The starting nanobody covered a surface of the major tail protein of an uncultured Caudovirales phage that comprised several strands, their neighbouring loops and a helix near the C-terminus. Structures and outcomes were computed rather than measured, so every statement about binding is a prediction. Each design was compared with the best so far, termed the parent. Residues are numbered sequentially along each chain, not by an antibody scheme.

Target: MGLSNTGGKITYLNMKGGKFARKQANGDIELFDAVDGVITAAEFKDDEYNGTKFRKLLLTLVDGDERYLVQVRTDSGYFRGLTNSIANADIAQPVKLIASSKQVDGKPQTTIFVNQGGHALKWKWTKDNMGELPPLDSVKLKGKTVYDNSKQLEFFEQFWLGLVKTAAHAPAAVEAEDEAPF

Starting nanobody: DVQLVESGGGSVQAGGSLRLSCAASGKITSNTTIGWFRQAPGKEREGVAAGWWSGDRTYYADSVKGRFTVSLDNAENTVYLQMNSLKPEDTALYYCAARNVLLINPLFPILYDYWGQGTQVTVSS

With serine in place of Arg99 in the binder's CDR3, predicted binding was stronger than for the starting design. The arginine had lain near the target's Arg67, whereas serine made no lasting contact. Relief of repulsion between like charges may have helped in this setting. This design became the parent.

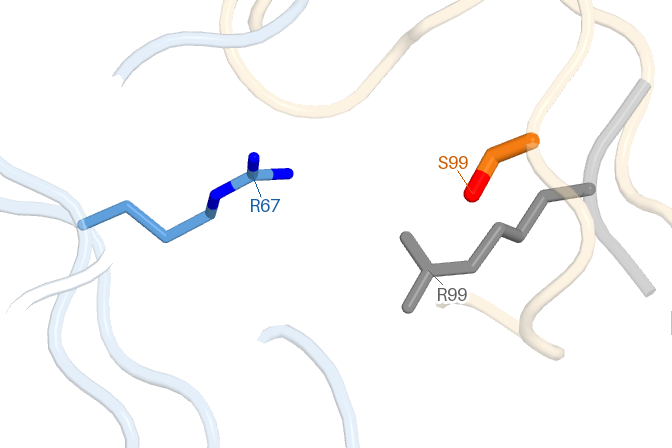
Serine in place of Arg99 near target Arg67, with the old side chain gray, the new one orange and target residues blue. Only one of the repeated predictions is pictured each time, with dashes for its possible hydrogen bonds; some don't hold up in repeat predictions, and the text doesn't count them.

Glutamate in place of Thr58 (CDR2), with glycine for Leu102 and phenylalanine for Asn105 (both CDR3), produced much looser predicted binding than the parent. Thr58 had rested against target Phe182, Leu102 had grazed target Thr40 and Ala41, and Asn105 had hydrogen-bonded to the target backbone at Ile39 and Ile91. The variant could not be placed reliably, and no single substitution could be blamed.

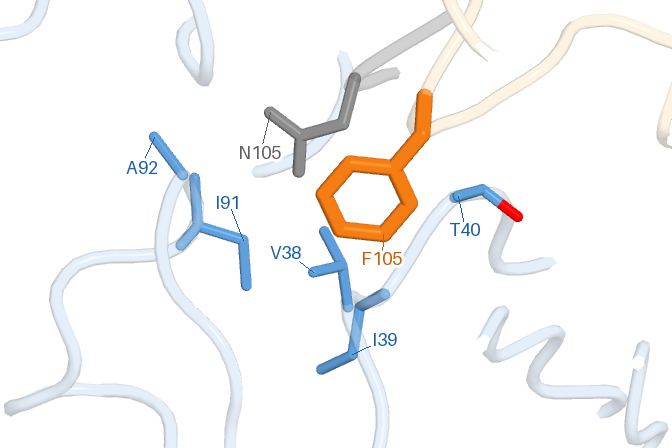
Phenylalanine in place of Asn105, laid onto the parent's pose near target Val38, Ile39 and Ile91.

The predicted affinity of the design with glutamate in place of Leu111, in CDR3, came out behind the parent's. Leucine had lain against target Thr40 and Val62. Glutamate kept both contacts, adding a hydrogen bond to Thr40 and a salt bridge to target Arg67. These gains did not explain the outcome, although partly burying a charge may have cost more than they returned.

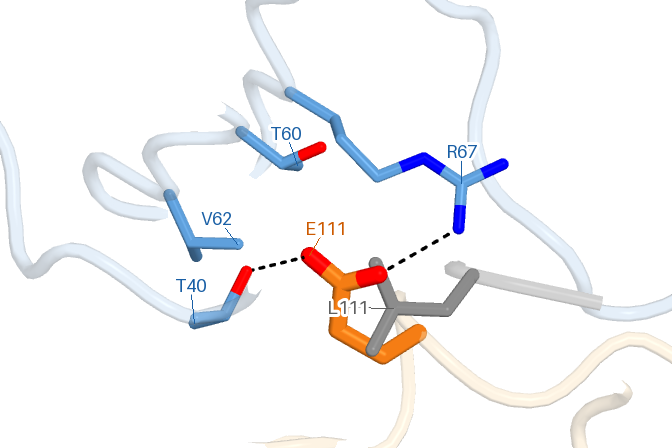
Glutamate in place of Leu111, with target Thr40, Val62 and Arg67.

With asparagine in place of Thr58, glycine for Ile104 and phenylalanine for Leu111, modelled binding was far weaker than for the parent, and no dependable pose emerged. Ile104, in CDR3, had fitted against target Ile39, Thr40 and Val164. Glycine would strip away that nonpolar contact and loosen the loop, but its effect could not be separated from the others.

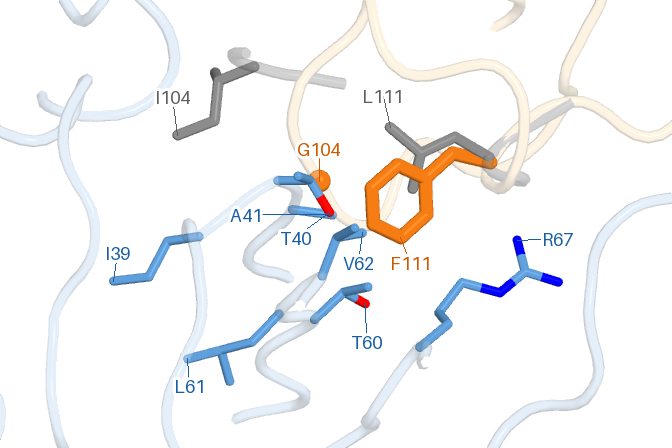
Glycine for Ile104 and phenylalanine for Leu111, laid onto the parent's pose near target Ile39, Thr40 and Val62.

Arginine in place of Ser99, tyrosine for Asn105 and glutamate for Leu111 together gave tighter predicted binding than the parent, and this design replaced it. The pose shifted. Tyr105 traded asparagine's hydrogen bonds for broad contact with target Thr40, Ala173, Pro181 and Phe182. The restored Arg99, still near target Arg67, hydrogen-bonded to target Thr60, while Glu111 bonded to Thr40 and, through a backbone hydrogen bond, to Arg67. Because arginine and glutamate had each fared worse than the alternative earlier, tyrosine was a plausible source of the gain, though it was never tested alone.

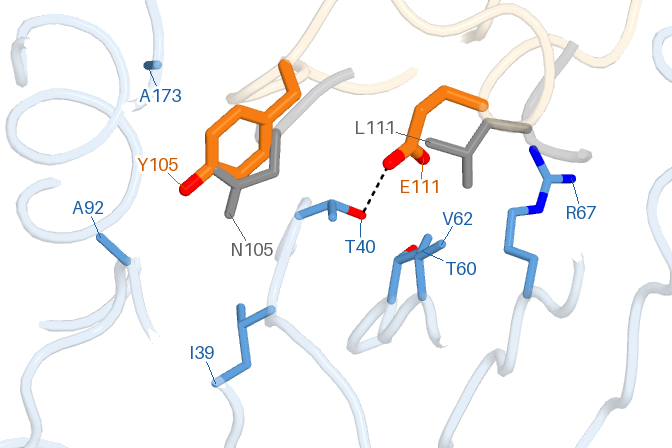
Tyrosine for Asn105 and glutamate for Leu111, with target Thr40, Arg67 and Ala173.

Set against this parent, the computed affinity of the design with tyrosine in place of Arg99, valine for Pro109 and tyrosine for Asp113, all in CDR3, fell far behind. The hydrogen bond from Arg99 to target Thr60 and the salt bridge from Asp113 to target Arg67 both disappeared, and the pose moved. Tyr113 reached target Asn5, but Tyr99 and Val109 found no stable partner. The lost polar pairings probably contributed.

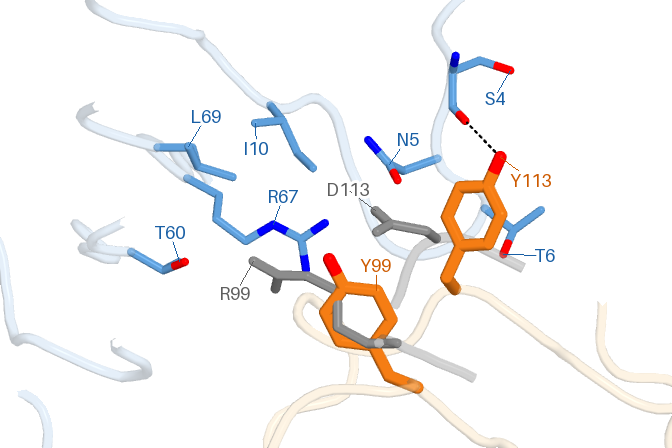
Tyrosines in place of Arg99 and Asp113, with target Asn5, Thr60 and Arg67.

With aspartate in place of Pro109, predicted binding was weaker than for the parent. Proline had only brushed target Thr6, and aspartate did little more. Nearby, binder Tyr105 lost target Pro181 and binder Phe108 lost target Ala180, suggesting that proline's rigid ring helped to shape the loop.

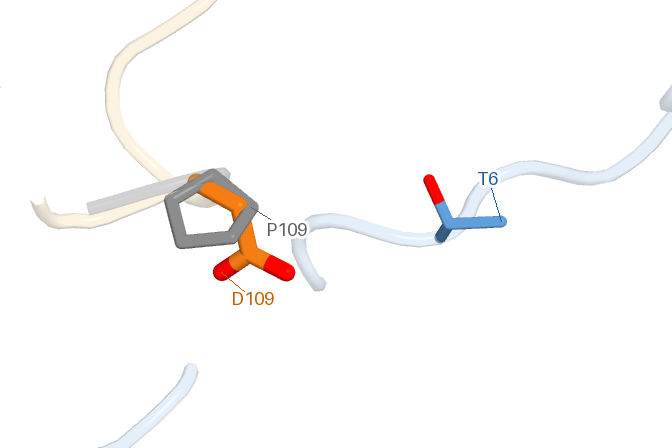
Aspartate in place of Pro109, beside target Thr6.

Serine in place of Ile104 produced much looser modelled binding than the parent. The backbone-to-backbone hydrogen bond with target Thr40 survived, but the side chain gave up Thr40 and target Val164, lying instead against target Ala167 and Ala168 as the pose shifted. A small polar group apparently could not fill the space between strand and helix as isoleucine had.

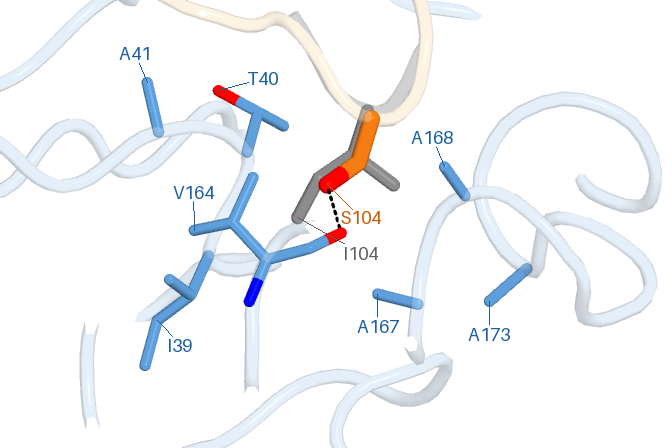
Serine in place of Ile104, with target Thr40, Val164, Ala167 and Ala168.

The predicted affinity of the variant with valine in place of Tyr105 came out well behind the parent's. Valine no longer reached target Ala173, Pro181 or Phe182 and only skimmed target Val38 to Thr40 and His169. The binder also changed position. Nonpolar character alone seemed insufficient here without the reach of the larger side chain.

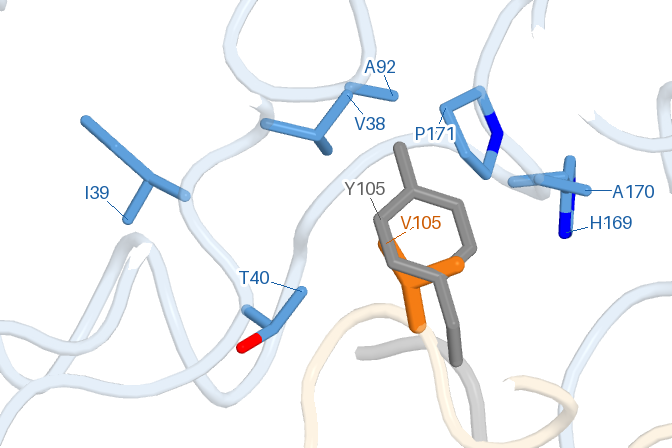
Valine in place of Tyr105, with target Val38, Ile39, Thr40 and His169.

With aspartate in place of Ile110, in CDR3, computed binding was far weaker than for the parent, and the binder's position became uncertain. Isoleucine had nestled among target Gly8, Val62, Asp65 and Glu66. A carboxylate would probably suit this site poorly, removing nonpolar contact while approaching acidic residues.

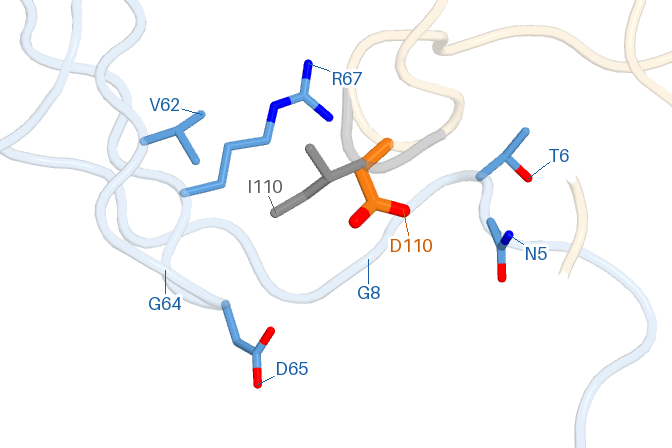
Aspartate in place of Ile110, with target Gly8, Val62 and Asp65.

Tyrosine in place of Trp52, in CDR2, gave predicted binding roughly equivalent to that of the parent, which was retained. Tryptophan had leaned on target Lys165 and Ala168, while tyrosine met Ala168 and His169 only lightly. The larger ring therefore appeared to contribute little.

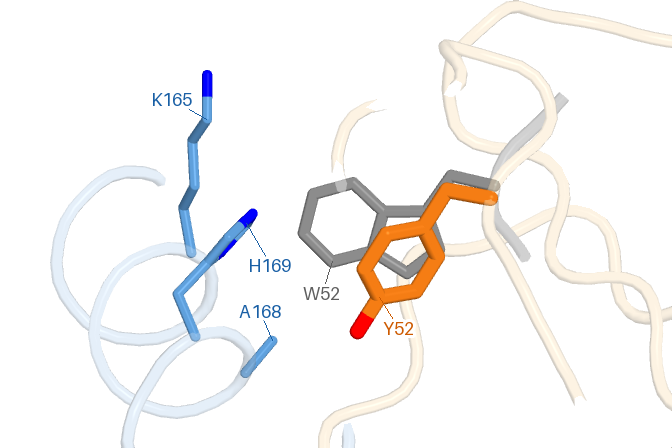
Tyrosine in place of Trp52, with target Lys165, Ala168 and His169.

For the design with leucine in place of Ile110, the expected affinity was far below the parent's. Leucine kept the backbone hydrogen bond to target Arg67 and gained one to target Gly8, but lost contact with target Val62, Asp65 and Glu66. As the two side chains are isomers, the site appeared to select for isoleucine's branching as well as its nonpolar character.

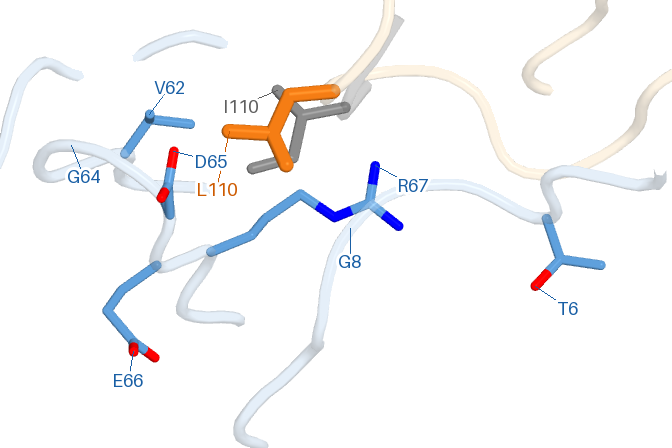
Leucine in place of Ile110, with target Gly8, Val62, Asp65, Glu66 and Arg67.

With glycine in place of Leu103 and glutamates for Leu107 and Pro109, all in CDR3, predicted binding was much weaker than for the parent, and no reliable pose was found. The original residues had made little or no contact with the target, so direct contacts did not explain the result. Added flexibility, or negative charge near the target's acidic C-terminal segment, may have been responsible.

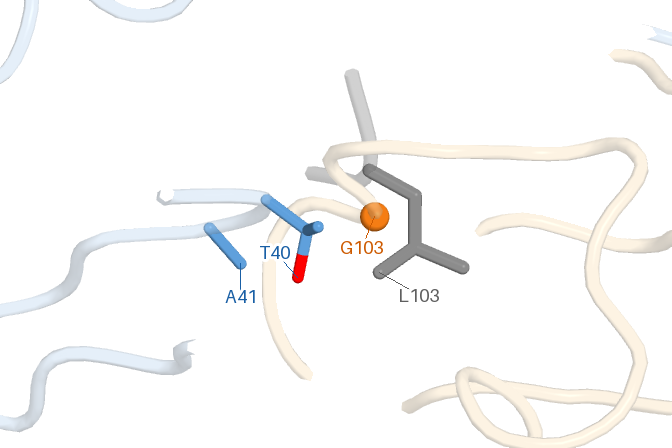
Glycine in place of Leu103, laid onto the parent's pose beside target Thr40 and Ala41.

Leucine in place of Asp113 produced far looser computed binding than the parent. The salt bridge to target Arg67 gave way to glancing contact with that residue and target Ile10, and binder Ile110 lost target Glu66. Together with the earlier design carrying tyrosine here, this suggested that Arg67 needed an acidic partner at this position.

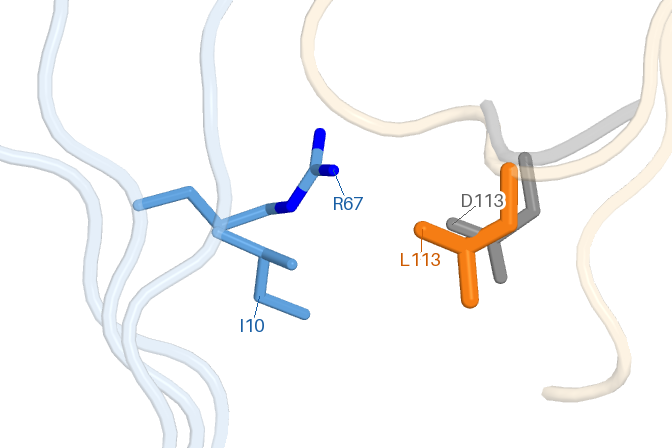
Leucine in place of Asp113, with target Ile10 and Arg67.

The predicted affinity of the variant with threonine in place of Tyr59, in CDR2, came out ahead of the parent's, and the substitution was kept. Threonine lost tyrosine's hydrogen bond to the backbone of target Ala168 and only just reached target Glu177. However, binder Asp56 and Asp62 gained backbone hydrogen bonds with target His169 and Asp178, respectively, and binder Ile110 met target Phe182. The smaller side chain may have let the target's C-terminal segment settle closer.

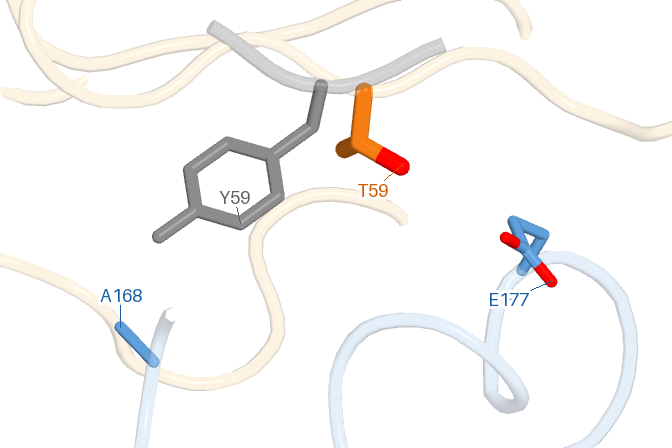
Threonine in place of Tyr59, with target Ala168 and Glu177.

That design was the best overall, with a confidently modelled interface and far stronger predicted binding than the starting nanobody. It differed from the start by Thr59, Tyr105 and Glu111, position 99 having returned to arginine.

Final nanobody: DVQLVESGGGSVQAGGSLRLSCAASGKITSNTTIGWFRQAPGKEREGVAAGWWSGDRTTYADSVKGRFTVSLDNAENTVYLQMNSLKPEDTALYYCAARNVLLIYPLFPIEYDYWGQGTQVTVSS

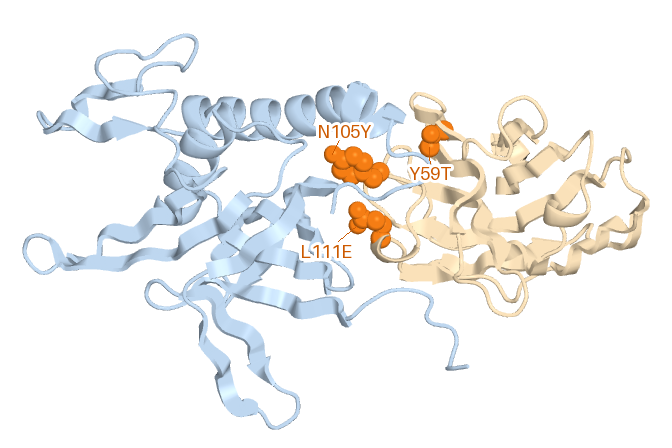
The final complex, with the target pale blue, the binder pale orange and side chains that differ from the start as orange spheres.

Overall, the predictions favored an interface carried by the binder's CDR3. They called for isoleucine at 104 between target Thr40 and Val164, tyrosine at 105 reaching target Ala173, Pro181 and Phe182, isoleucine at 110 against target Gly8 and Val62, and aspartate at 113 paired with target Arg67. Proline was preferred at 109, probably for loop shape. Arg99 and Glu111 were supported only in combination with Tyr105. In CDR2, threonine was favored over tyrosine at 59, and either aromatic residue tested served at 52. The changes to avoid were smaller side chains at 104 or 105, aspartate or even leucine at 110, loss of the acid at 113, and combinations that introduced glycine into CDR3.